# Substitutions in a minibinder against a LuxR-related regulator

The target is a LuxR C-terminal-related transcriptional regulator from Limosilactobacillus ingluviei, possibly one domain of it. Its site is a largely helical surface bordered by loops, addressed here by a 93-residue minibinder.

Target: MYRVVVADDQAIVRFGEEQLVNRLANFEVVGSVANGTAAYQVIEKNPVDVLITGLRMPQGESAVCMIKRIHAAFPDVRIVLYTGCADHEVLVQALQNGACGCVLKTSPTSELVYAVQTVVRDQQRYFDPTLMLTQTELATITQDPGVLCKRYESLTRREAEVLPLIVLGYSNKEIAAKLYISTKTVETHKSNINRKLGLYRHVDLVRFALQHHLVDF

Starting binder: GDDDDDEEDEEDEEEEELEEDDEKEKKLLKFLRKLFDEMLEITKRKKKKGNGGDLDELFEVLMKLMVRALKENGISEDDIPAFVKIIEYIFSQ

All structures and binding effects described here are computed, not measured.

## 1. Design L40→S + D79→Q

Binder L40 grazes target R23, while D79, in helix 3, contacts target Q10 and V13 and forms a salt bridge with K105. Under these substitutions, predicted binding is worse. S40 still grazes R23, and Q79 retains only Q10. The lost contacts may contribute, but neither substitution is isolated. The starting binder remains the current lead.

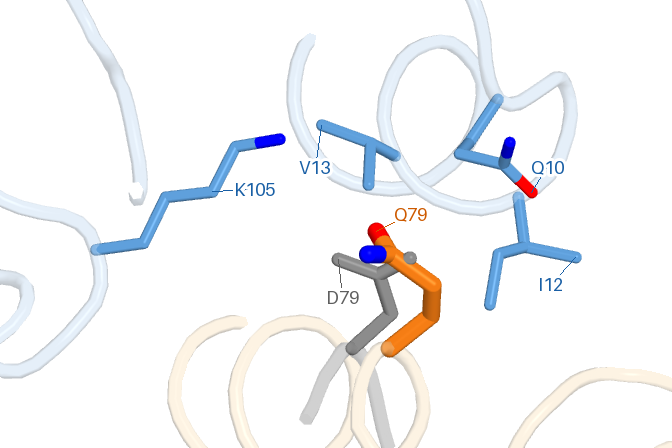
D79→Q near target Q10, V13 and K105, with the old side chain gray, the new one orange and target residues blue. Throughout, dashed lines are the polar contacts of just the one model drawn; the text counts only contacts that most of the models share.

## 2. Design E11→K + K85→R

Binder loop residue E11 touches target S171 and K173. K85, in helix 3, hydrogen-bonds to the target T106 backbone. The pair tightens the modelled grip, and both substitutions are carried forward.

K11 has no steady contact, and binder E14 no longer sits near the like-charged target E174. R85 rests against T106 and hydrogen-bonds to the K105 and S107 backbones, as suits a guanidinium group with several donors. Either reduced repulsion or extra bonding could account for the gain.

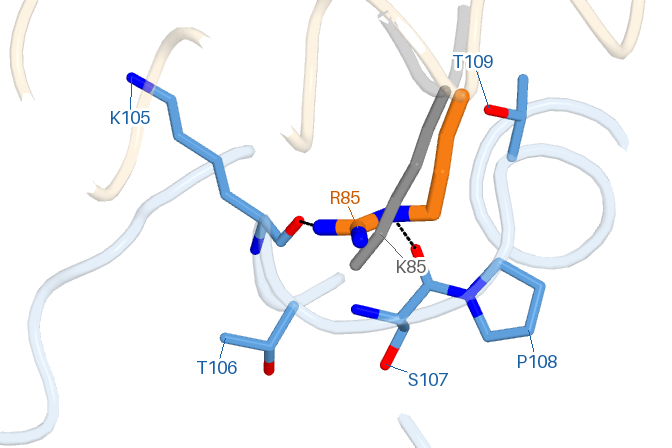
K85→R beside target K105, T106 and S107.

## 3. Design I86→L

Binder I86, in helix 3, lies against target G16, and its backbone hydrogen-bonds to T109. In the prediction, leucine renders the binder less sticky. L86 keeps both interactions and adds packing against T109, so the contacts do not explain the decline. Isoleucine's shape may better fit the surface over the glycine.

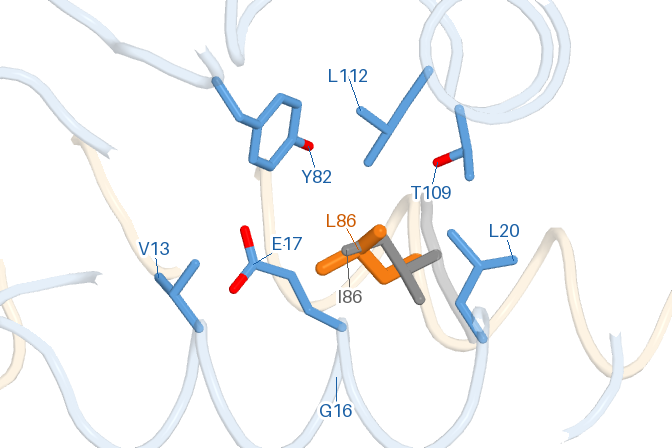
I86→L near target G16 and T109.

## 4. Design D6→E

Binder D6 occupies a loop with no steady target contact. The variant is predicted to bind about as well as the current lead and is not adopted. E6 also makes no lasting contact, which probably leaves its extra length irrelevant.

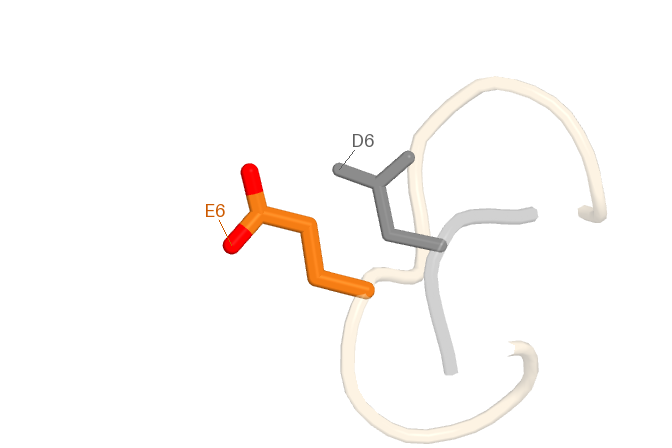
D6→E, with no target residue close enough to draw.

## 5. Design R33→Y + F36→N

In binder helix 1, R33 lies against target F15, and F36 against F15, Q19 and R23. The model estimates that the pair greatly diminishes binding. Both new residues touch F15, with Y33 hydrogen-bonding to target E18 and N36 to Q19. These bonds may be poor compensation for the phenyl ring's broad nonpolar surface.

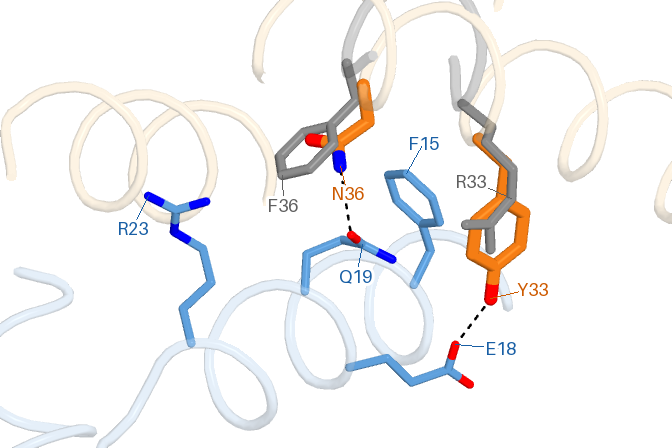
R33→Y + F36→N near target F15, E18 and Q19.

## 6. Design R33→N + F36→Q

The same two binder residues, both resting on target F15, become amides. Under this pair, computed binding is worse. N33 still touches F15, whereas Q36 contacts only Q19, through packing and a hydrogen bond. Lost nonpolar coverage of F15 is a plausible cause, though the substitutions are not separated.

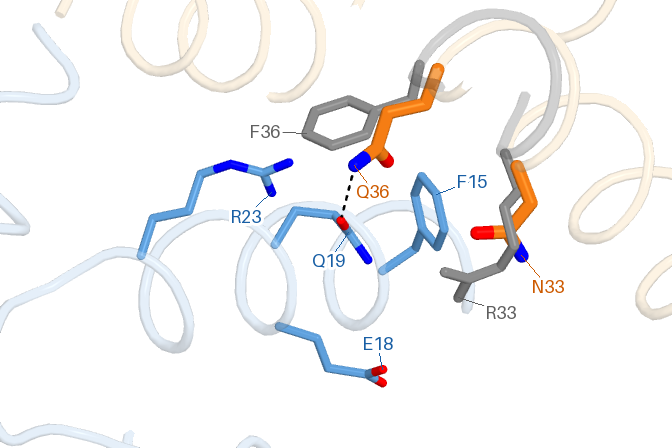
R33→N + F36→Q near target F15 and Q19.

## 7. Design F36→Y

Binder F36, spanning target F15, Q19 and R23, gains a hydroxyl. The predicted grip is loosened greatly. Y36 retains F15 and Q19, while binder I90 takes up R23. So modest a rearrangement hardly explains the loss, but the position may tolerate polar groups poorly, even on a ring.

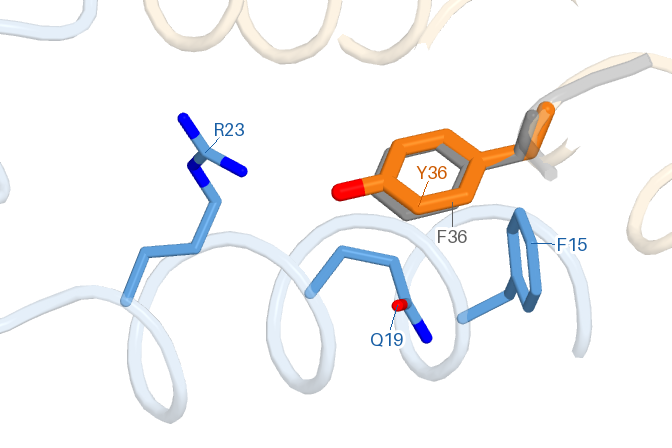
F36→Y beside target F15, Q19 and R23.

## 8. Design L40→D + I75→W

Binder L40 contacts target R23, and loop residue I75 contacts target I12. These substitutions render the modelled binder far less sticky, even though D40 forms a salt bridge with R23. W75 still touches I12, but binder L32 loses its contact there. The bulky indole may disturb packing around I12, or the aspartate may be at fault.

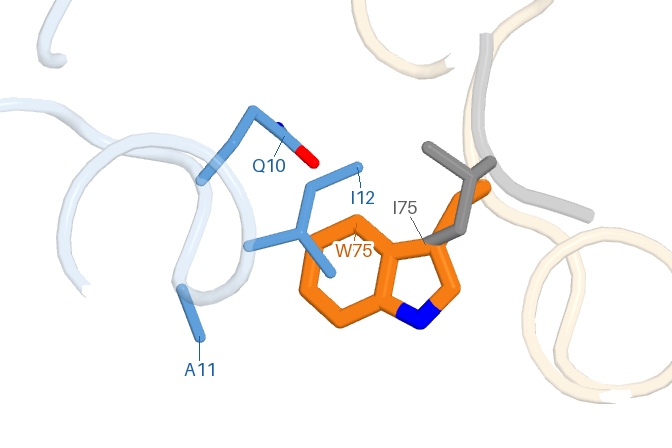
I75→W near target Q10, A11 and I12.

## 9. Design D3→L + F36→Y

Binder loop residue D3 has no steady target contact, while F36 meets target F15, Q19 and R23. The variant looks, computationally, like a much worse binder than the current lead. L3 stays disengaged, and Y36 again gives up R23. Given design 7, the tyrosine probably suffices to explain the result.

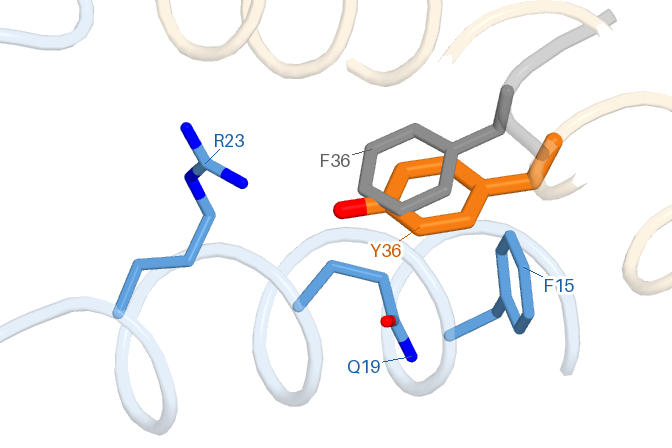
F36→Y near target F15, Q19 and R23.

## 10. Design L70→N + D79→R

Binder L70, in helix 2, rests on target I12, while D79 touches V13 and pairs with K105. The model estimates sharply diminished binding and cannot place the binder reliably. New contacts are therefore unknown. Asparagine offers I12 little nonpolar surface, and arginine may repel K105.

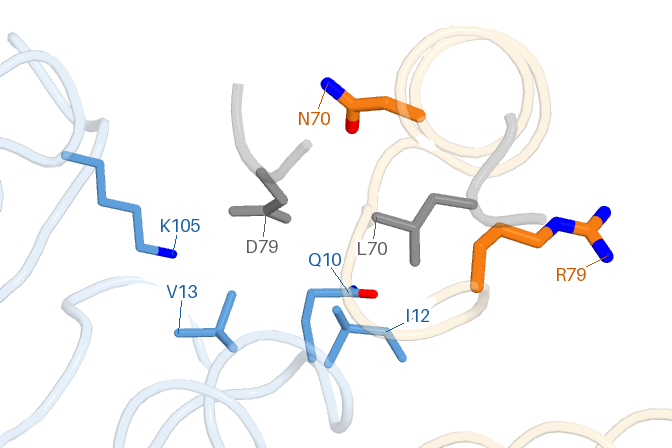
L70→N + D79→R laid onto the earlier pose, near target I12, V13 and K105.

## 11. Design A82→T

Binder A82, in helix 3, lies against target K105. Under this substitution, predicted binding is better, and the variant becomes the current lead.

T82 keeps that contact, reaches the target's Y82 and hydrogen-bonds to the K105 backbone. Threonine's methyl and hydroxyl groups plausibly suit this mix of aromatic ring and polar backbone. Binder D79 loses its salt bridge to K105, suggesting that the bridge is dispensable.

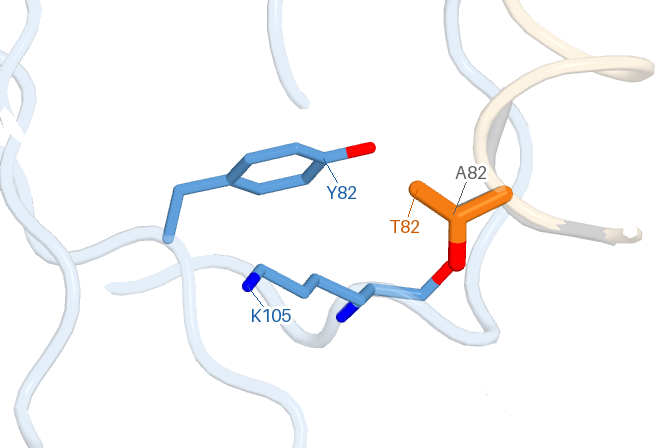
Binder A82→T beside target Y82 and K105.

## 12. Design E25→F

Binder E25, in helix 1, sits against target A11. Phenylalanine loosens the computed grip severely, and no dependable binding arrangement emerges. The ring may crowd A11, or the negative charge may matter, but there are no contacts to distinguish these explanations.

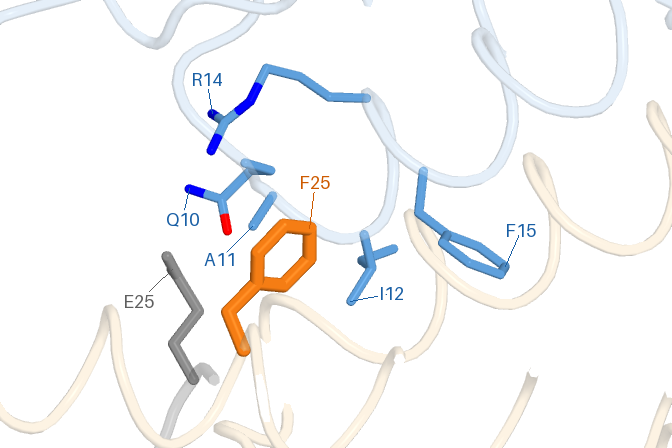
E25→F laid onto the earlier pose, near target A11, R14 and F15.

## 13. Design F36→D

Binder F36 lies across target F15 and Q19 in the current lead. Aspartate is predicted to render the binder far less sticky. D36 touches Q19 and forms a salt bridge with R23 but leaves F15. Binder L29 and I75 also lose target A11 and I12, respectively. A charge pair apparently cannot replace the phenyl ring.

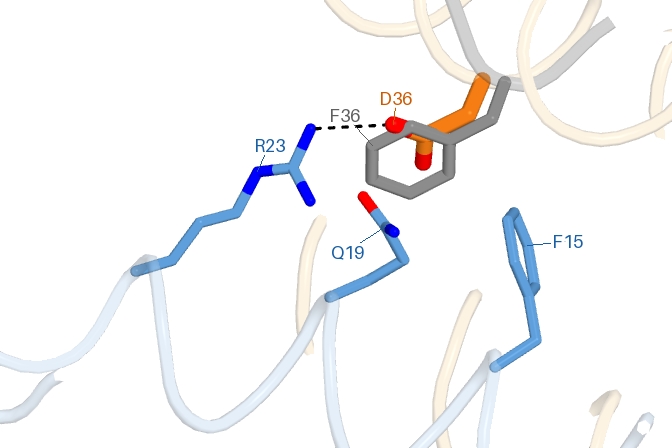
F36→D near target F15, Q19 and R23.

## 14. Design R33→L + L40→Y

Binder R33 contacts target F15 and hydrogen-bonds to Q19, while L40 just brushes R23. The variant looks like a worse binder than the current lead in the model. L33 keeps F15 but cannot form the hydrogen bond, and Y40 finds no stable partner. Binder L29 and I75 again lose A11 and I12, so the cost may extend beyond the substituted positions.

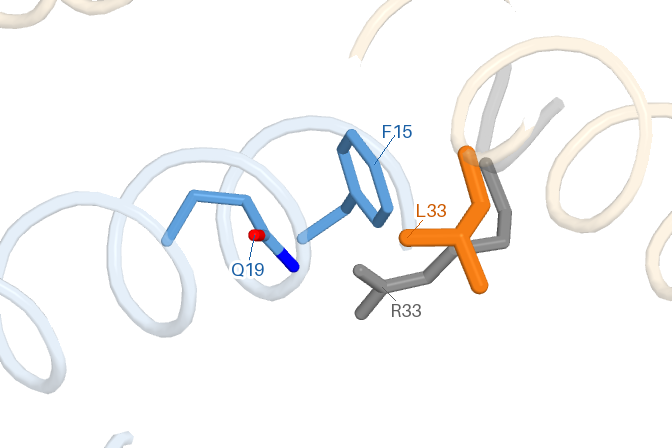
R33→L beside target F15 and Q19.

## 15. Design E25→L + L70→W

Binder E25 and L70 contact the adjacent target residues A11 and I12, respectively. The model estimates that the pair greatly diminishes binding, leaving the binder's placement uncertain. As in design 12, losing the glutamate may matter, and tryptophan may be too large beside I12.

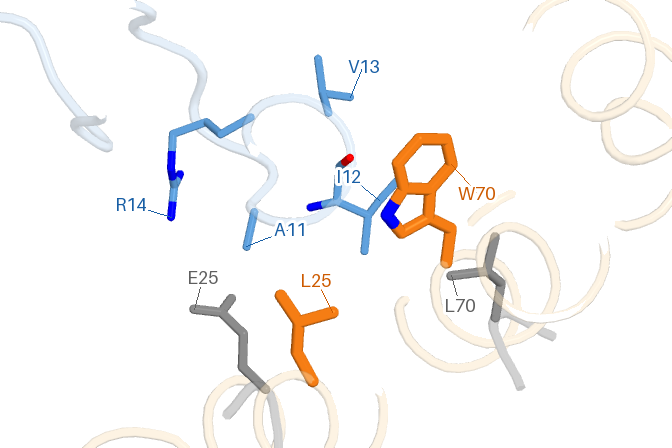
E25→L + L70→W laid onto the earlier pose, near target A11 and I12.

## 16. Design I75→V + I90→Q

Binder I75 touches target I12, and I90, in helix 3, touches Q19 and L20. Under these substitutions, predicted binding is much worse. Both retain their partners, and Q90 adds R23, so the contacts alone give no explanation. A smaller side chain at I12 and a polar one at L20 could each bury less nonpolar surface.

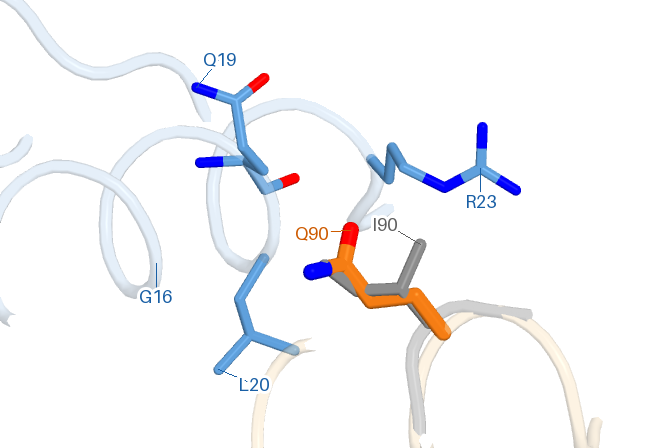
I90→Q near target Q19, L20 and R23.

## 17. Design R33→L + F36→S

Binder R33 and F36 both engage target F15 and Q19. The pair loosens the modelled grip greatly. L33 only skims those residues, S36 skims Q19 and R23, and binder T82 loses its hydrogen bond to target K105. The shorter side chains probably leave helix 1 poorly seated.

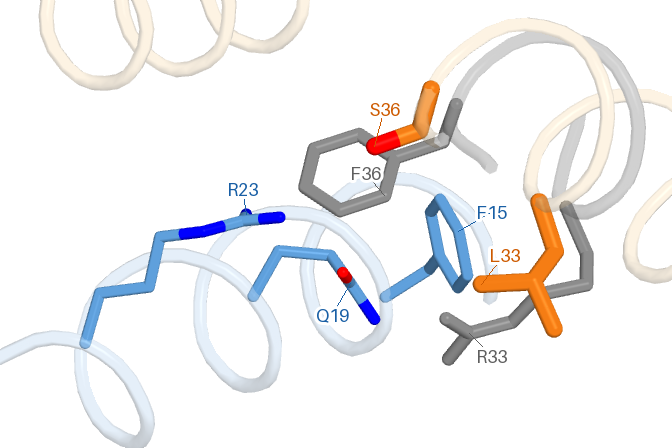
R33→L + F36→S near target F15, Q19 and R23.

## Final design and target preferences

The best design carries E11→K + K85→R + A82→T. It is predicted to bind far better than the starting binder, with a confidently modelled interface.

Final binder: GDDDDDEEDEKDEEEEELEEDDEKEKKLLKFLRKLFDEMLEITKRKKKKGNGGDLDELFEVLMKLMVRALKENGISEDDIPTFVRIIEYIFSQ

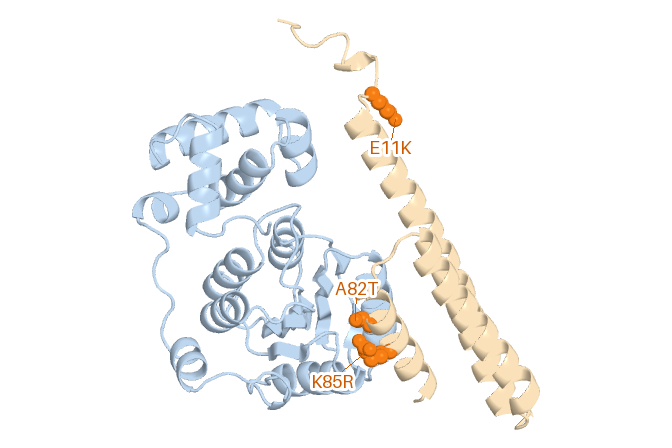
The final complex, with the target pale blue, the binder pale orange and side chains that differ from the start as orange spheres.

The predictions favor close nonpolar packing along the target helix from A11 to L20. Binder L29, L32, F36 and F83 gather around target F15, L70 and I75 meet I12, I86 covers G16, and Y89 and I90 meet L20. Y89 also reaches target T109, S110 and V113. Single substitutions support phenylalanine at binder position 36, isoleucine at 86 and glutamate at 25, whereas L29, L32, F83 and Y89 remain untested.

At the target loop around K105, the predictions favor side chains that donate hydrogen bonds to the backbone: threonine at binder position 82 and possibly arginine at 85, which is tested only together with K11. Arginine at 33 appears to suit target F15 and Q19, also on the evidence of paired substitutions.

The modelled outcomes argue against polar groups at binder position 36 and against trading nonpolar packing for a salt bridge to target R23. They also disfavor nonpolar replacements at 25 and, less conclusively, changes in size or polarity at 70, 75 and 90.